The target is the FAD assembly factor SdhE from Orientia.

Target sequence: MNKDEKQRIIKRLIYRATYRGCKESDLLLSQFLSKHLEFLSDKELLDFALILDCDDKDIYEWTTNKKPSPKHLNKKLISMLKSINTV

Starting nanobody, numbered sequentially along the chain: QVQLVESGGGLVQPGGSLRLSCAASGFTFSSNVMYWVRQPPGKGLEWVSGIWPRGSITIYADSVEGRFTIIRDNDKKMVYLQMTSLKTEDTAVYYCAKGPVGRHPRYFEYEGQGTQVTVSS

In silico complex, binder last:
Amino acid sequence: MNKDEKQRIIKRLIYRATYRGCKESDLLLSQFLSKHLEFLSDKELLDFALILDCDDKDIYEWTTNKKPSPKHLNKKLISMLKSINTV
Amino acid sequence: QVQLVESGGGLVQPGGSLRLSCAASGFTFSSNVMYWVRQPPGKGLEWVSGIWPRGSITIYADSVEGRFTIIRDNDKKMVYLQMTSLKTEDTAVYYCAKGPVGRHPRYFEYEGQGTQVTVSS
């Protein structure tokens, strides 16, 4: 992935994470990006995009241990999101 | 306690340049995303630019991209906004802010007193 493509993906991820309209989701996802975005690999950026495709209710339930996350989602990223909630 | 002190504003002609500065204290500067926001006359706050703790990620509002550059110096606890090709619509009070990532100014945890930028013939 070249620098211009990566910058566009990053801008889109930030937009999608903060434009959800749900206060809890906006806070969780914005805190995640503040802490981790600079350290995510190209693959992890794309995997995070898959998480953002999911409904806010599902993300909330996975990250508060109300139900297990689907197998197709990156388990490391889900775990990192859970760590934001427990702090 | 958190303090953000903006400076560097002034009166410039269209096409001109200014560099804004923000001195930060009272928090772990090197762990925070920092922002510039602005308030045009008679309007609400609008987001301008953000920079991540290591400086490797910067974001800009569409209206300023290509003209403004956000810079940070973690050793000096400073944020800068280098503005070029200024337009009359850039006239506003500019604020430095900290907070979680977000495009809406109400999500910022703190902002300073601001510095006035006036772009006029």

All structures and changes in binding described here are computed predictions, not measurements.

The first variant combines Val101Ile and Tyr107Gly. Binder Val101 rests against target Ser30, Leu33 and Ser34, its backbone hydrogen-bonding to both serines, while binder Tyr107 only grazes target Asp26. The pair appears inconsequential for predicted binding, so the starting design remains the incumbent. Ile101 reaches target Ile14 but loses the Ser34 hydrogen bond, and Gly107 has no lasting contact. Gain and loss may cancel.

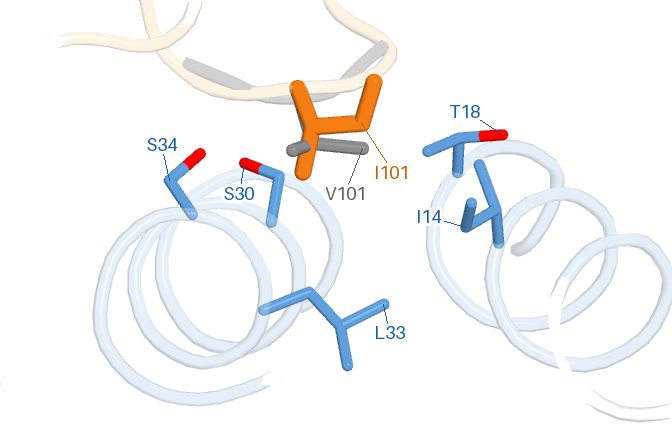
Val101Ile, with the old side chain gray, the new one orange, and target Ile14, Thr18, Ser30, Leu33 and Ser34 blue. The close-ups each come from a single predicted structure, whose polar contacts are dashed; the description keeps to bonds found in a majority of the models.

Pro53His replaces a proline that skims target Ser34 and Glu38. This variant's modelled binding underperforms the incumbent. His53 hydrogen-bonds to the target's Ser34 backbone, and its own backbone bonds to Glu38, so the contacts do not explain the decline. Proline may help shape the loop.

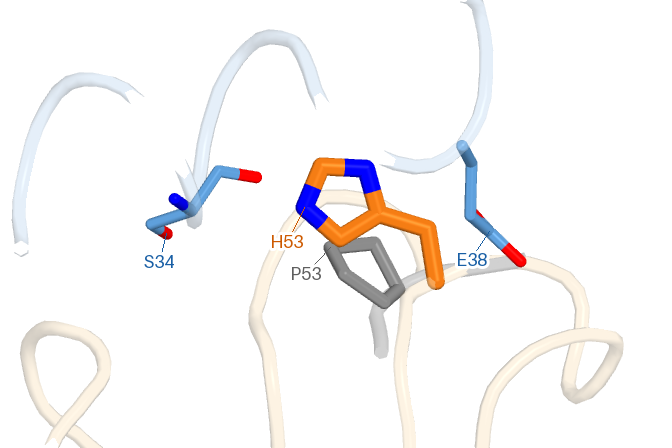
Pro53His beside target Ser34 and Glu38.

Trp52Ile removes a ring that lies against target Ile14, Ser34, Leu37 and Glu38 and hydrogen-bonds to the Leu33 backbone. Predicted binding worsens sharply. No reliable bound arrangement emerges, plausibly because isoleucine has neither the indole's broad face nor its hydrogen-bond donor.

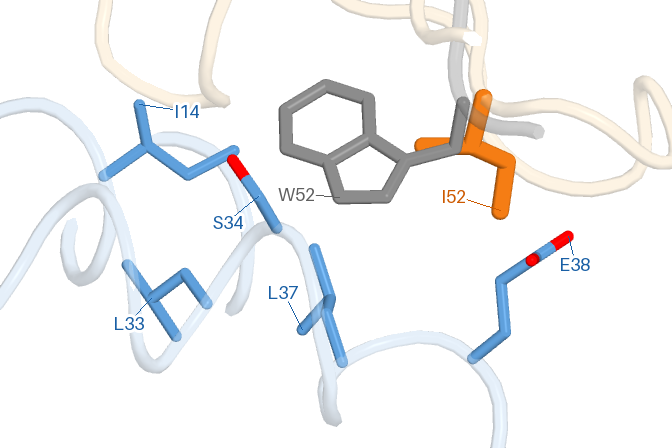
Trp52Ile with target Ile14, Leu33, Ser34, Leu37 and Glu38.

Pro100Leu alters a residue touching target Ser30. The mutation appears neutral for computed binding and is not kept. Leu100 adds target Gln31, but binder Val101 stops resting on target Ser34, perhaps an even trade.

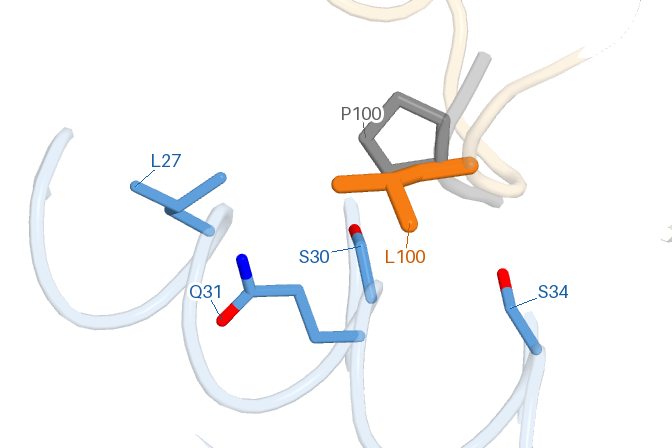
Pro100Leu near target Leu27, Ser30, Gln31 and Ser34.

Trp52Arg puts a charged side chain where the indole spans target Ile14, Ser34, Leu37 and Glu38. The variant is predicted to bind far less well than the incumbent. It cannot be placed with confidence. Arginine can donate hydrogen bonds, but probably covers this largely nonpolar patch poorly.

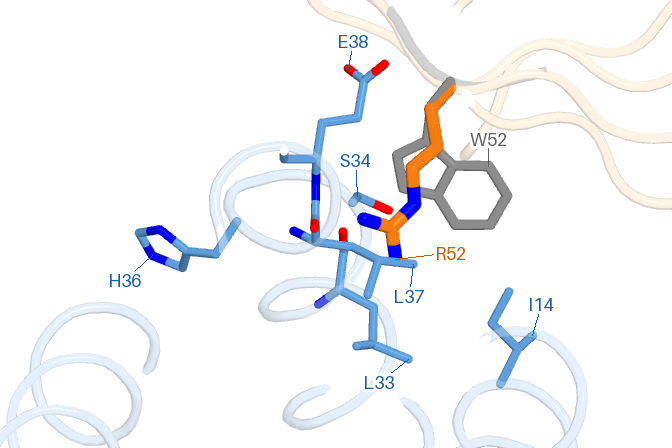
Trp52Arg laid onto the earlier design's pose, with target Ile14, Leu33, Ser34, His36, Leu37 and Glu38.

Ile57Leu moves the branch point of a side chain nestled against target Ile10, Leu37 and Glu38. Predicted binding improves, and this variant becomes the incumbent. Leu57 retains only Leu37 and Glu38, but binder Ile59 shifts from target Ile14 to Gln7, and the binder's Tyr60 backbone gains hydrogen bonds to target Gln7 and Lys11. Binder Val101 gives up its packing against target Ser30 and its bond to Ser34. The benefit may come from reseating the strand around position 60.

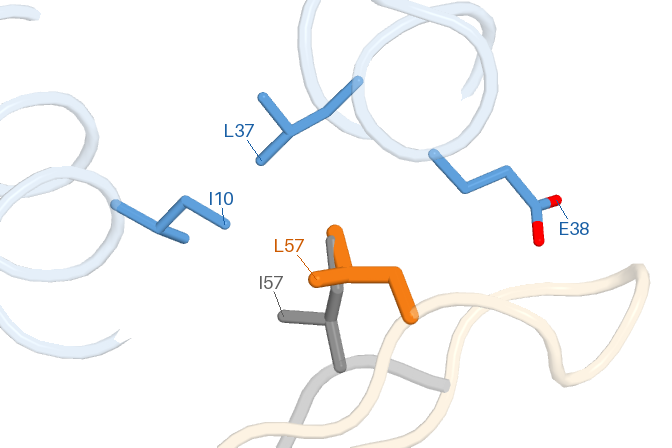
Ile57Leu with target Ile10, Leu37 and Glu38.

Val33Thr swaps a methyl for a hydroxyl in a residue that leans on target Ser34. It appears strongly detrimental to modelled binding. Thr33 hardly reaches Ser34, and binder Tyr60, Val101 and Gly102 lose backbone hydrogen bonds to target Gln7, Ser30 and Thr18, respectively. Such scattered losses suggest that valine helps position the whole binding face.

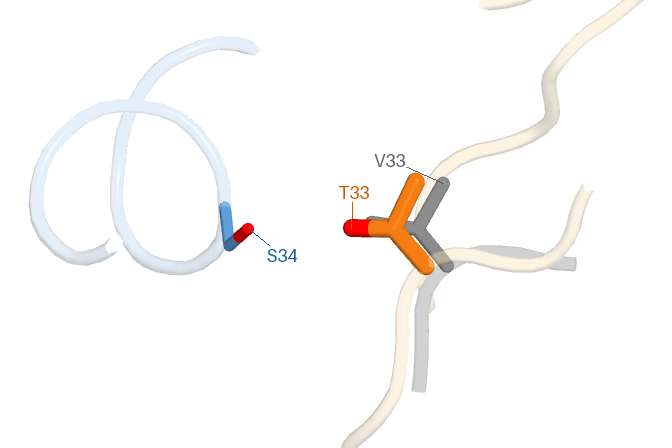
Val33Thr beside target Ser34.

Arg54Tyr and Leu57Phe come together. Binder Arg54 touches target Phe39 and bonds through its backbone to Glu38, while binder Leu57 meets target Leu37 and Glu38. Computed binding falls far short of the incumbent's. Both rings preserve those contacts, with Tyr54 also lying against target Glu38 and Phe57 reaching Ile10, yet binder Ile59 and Tyr60 lose target Gln7. Added bulk may displace that strand, though neither mutation is tested alone.

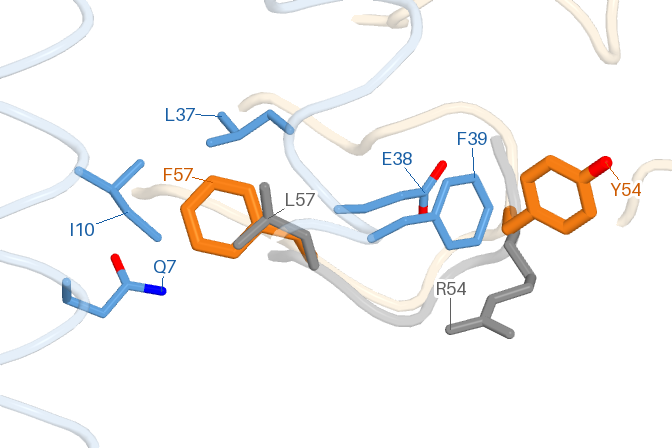
Leu57Phe and Arg54Tyr with target Gln7, Ile10, Leu37, Glu38 and Phe39.

Trp52Gln substitutes an amide for the ring that covers target Ile14, Leu37 and Glu38 and bonds to the Leu33 backbone. Expected binding drops steeply. The complex has no dependable geometry, again suggesting that a hydrogen-bond donor cannot stand in for the aromatic surface.

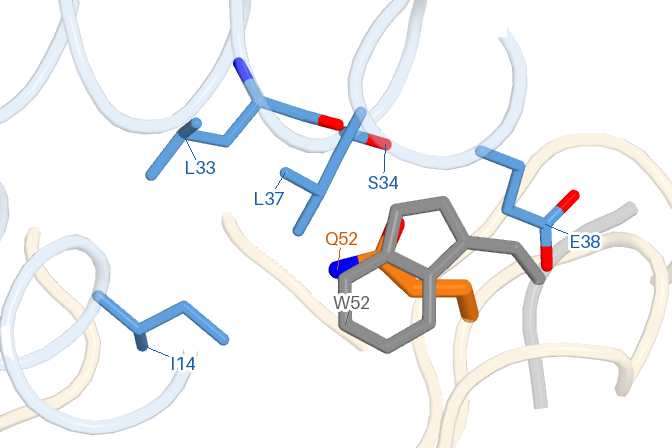
Trp52Gln among target Ile14, Leu33, Ser34, Leu37 and Glu38.

Ser56Lys is paired with Thr58Ser. Binder Ser56 hydrogen-bonds to target Glu38 through both side chain and backbone, and the Thr58 backbone bonds to target Gln7. The pair appears beneficial to predicted binding and is carried forward. Both backbone bonds persist, Lys56 lies along target Glu38 and Phe39, and binder Trp52 regains target Ser34. Lysine's length and positive charge may suit this acidic spot, although no salt bridge is seen and Ser58 could also contribute.

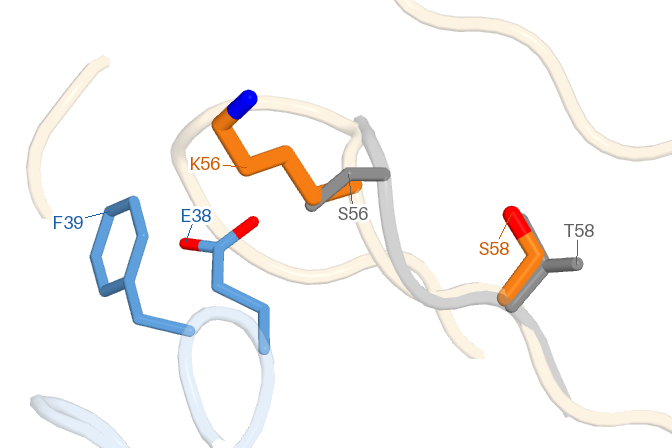
Ser56Lys and Thr58Ser with target Glu38 and Phe39.

Arg103Leu and Tyr107Asp change two residues in the binder's third variable loop, neither in sustained contact with the target. This variant's modelled binding outperforms the incumbent, which it replaces. Leu103 settles against target Ile14 and forms a backbone hydrogen bond to Tyr19. Binder His104 now also meets that tyrosine, while Asp107 just brushes it. The loop seems to gain a nonpolar foothold, but the two mutations' shares cannot be separated.

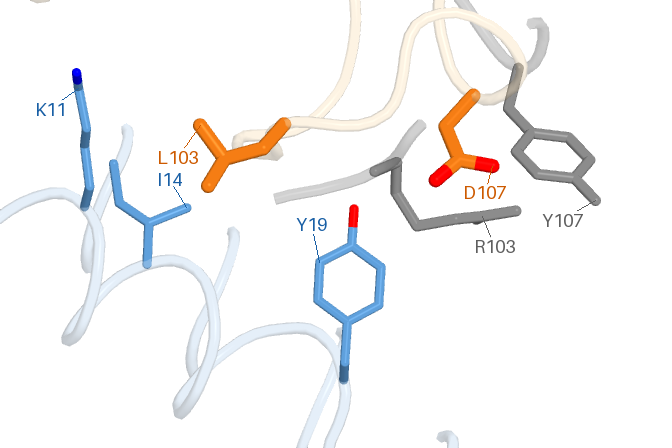
Arg103Leu and Tyr107Asp, with the old binder laid onto the new pose near target Lys11, Ile14 and Tyr19.

Arg54Gly accompanies Gly102Pro. Binder Arg54 lies across target Glu38 and Phe39, and binder Gly102 has only faint contact with target Ile14, Thr18 and Tyr19. Predicted binding worsens. Gly54 keeps just the backbone bond to Glu38, while Pro102 presses on Thr18 and Tyr19. Lost side-chain contact, a stiffened loop, or both could be responsible.

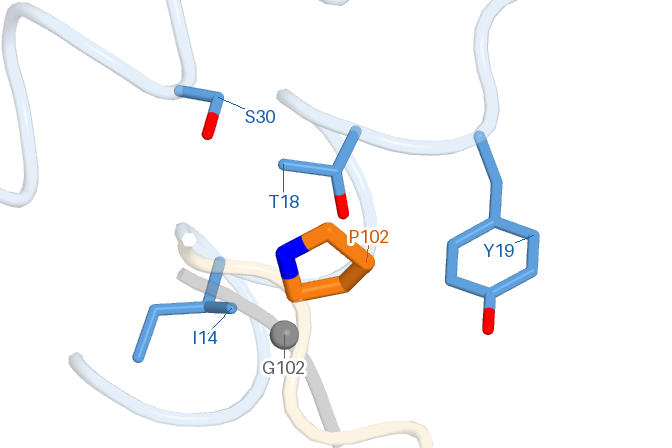
Gly102Pro with target Ile14, Thr18, Tyr19 and Ser30.

Leu57Ala and Val101Asn alter two nonpolar residues. The leucine contacts target Ile10, Leu37 and Glu38, and the valine contacts target Ile14, Leu33 and Ser34, with a backbone bond to Ser30. Together they appear highly detrimental to computed binding. Ala57 reaches only Glu38, and Asn101 instead touches and hydrogen-bonds to target Gln31. Withdrawal from two hydrophobic patches is the likely cost.

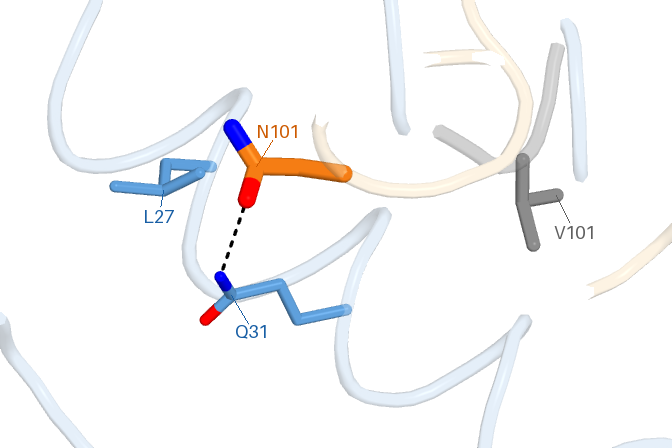
Val101Asn, with the old binder laid onto the new pose near target Leu27 and Gln31.

Leu103Phe enlarges a residue that sits on target Ile14 and bonds through its backbone to Tyr19. The variant's predicted binding parallels the incumbent's, so leucine stays. Phe103 keeps both interactions and adds target Lys11 and Tyr15, suggesting that extra coverage here offers little.

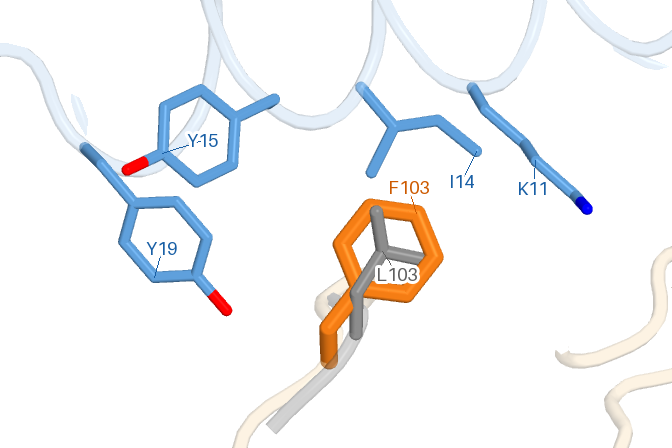
Leu103Phe with target Lys11, Ile14, Tyr15 and Tyr19.

Leu57His is combined with Ile59Met. The leucine adjoins target Ile10, Leu37 and Glu38, and the isoleucine touches target Gln7. Modelled binding worsens greatly. His57 keeps the same neighbours, Met59 moves to target Ile10, Lys11 and Ile14, and target Gln7 trades its bond with the binder's Ser58 backbone for one with binder Glu65. A polar ring on a hydrophobic patch or a shifted strand might explain the result.

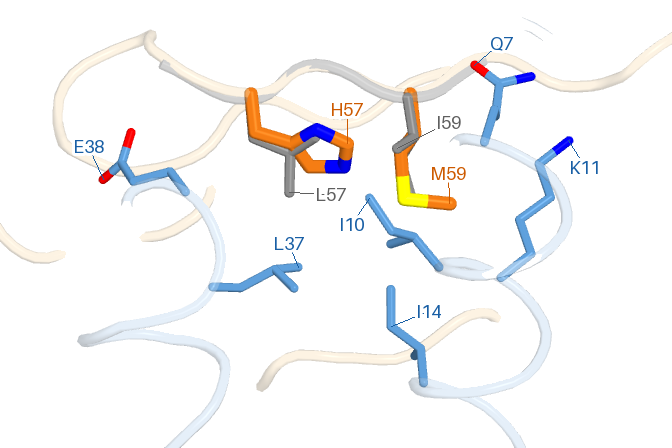
Leu57His and Ile59Met with target Gln7, Ile10, Lys11, Ile14, Leu37 and Glu38.

Trp52Pro replaces the indole that contacts target Ile14, Ser34, Leu37, Glu38 and the Leu33 backbone. It appears detrimental to predicted binding. Pro52 touches only Glu38, while binder Glu65 comes against target Gln7. Losing the indole is probably the cause, though the contacts do not explain why proline costs less than the other replacements.

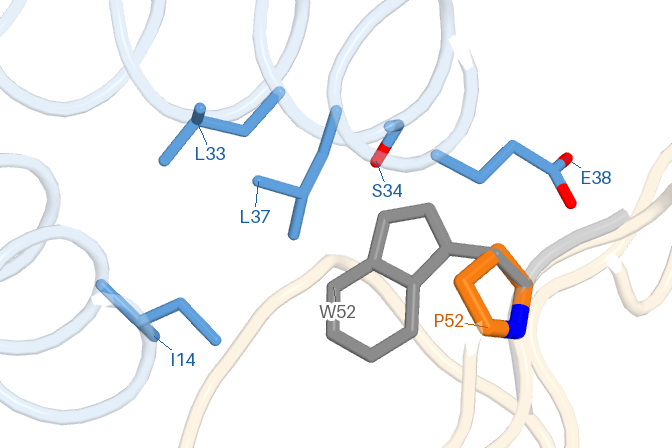
Trp52Pro with target Ile14, Leu33, Ser34, Leu37 and Glu38.

The best design overall carries Ser56Lys, Ile57Leu, Thr58Ser, Arg103Leu and Tyr107Asp. Its interface is confidently modelled, and its predicted binding is far better than the starting nanobody's.

Final sequence: QVQLVESGGGLVQPGGSLRLSCAASGFTFSSNVMYWVRQPPGKGLEWVSGIWPRGKLSIYADSVEGRFTIIRDNDKKMVYLQMTSLKTEDTAVYYCAKGPVGLHPRDFEYEGQGTQVTVSS

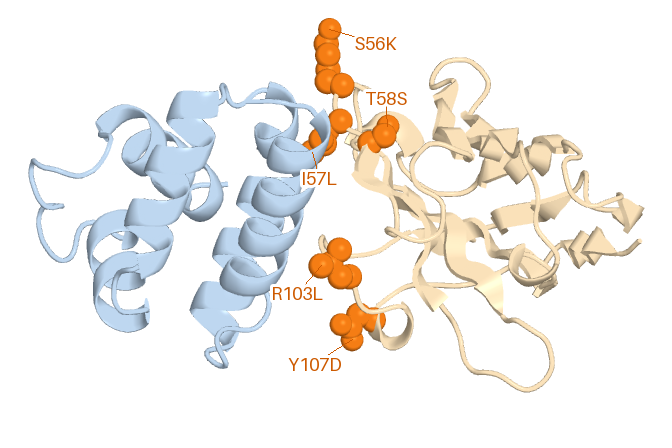
The whole final complex, with the target pale blue, the binder pale orange and side chains that differ from the start as orange spheres.

The predictions favor a binder that covers the helical surface formed by target Ile10, Ile14, Leu33 and Leu37 with well-fitted nonpolar side chains. The clearest preferences are tryptophan at binder position 52, leucine over isoleucine at 57, valine over threonine at 33 and proline over histidine at 53. Valine or isoleucine appears acceptable at 101, as does leucine or phenylalanine at 103.

Around that core, the favored design hydrogen-bonds largely through its backbone: positions 54 to 56 to target Glu38, 58 and 60 to target Gln7, 101 to target Ser30, and 103 to target Tyr19. Binder Arg54 and Lys56 stretch over target Glu38 and Phe39, and binder Asp62 forms a salt bridge with target Lys11, though none of these is tested alone.

The predictions argue against replacing Trp52 and, on evidence from paired mutations, against tiny or aromatic residues at 57 and a polar one at 101. Added contacts bring no predicted gain in variants that lose a backbone bond to target Gln7.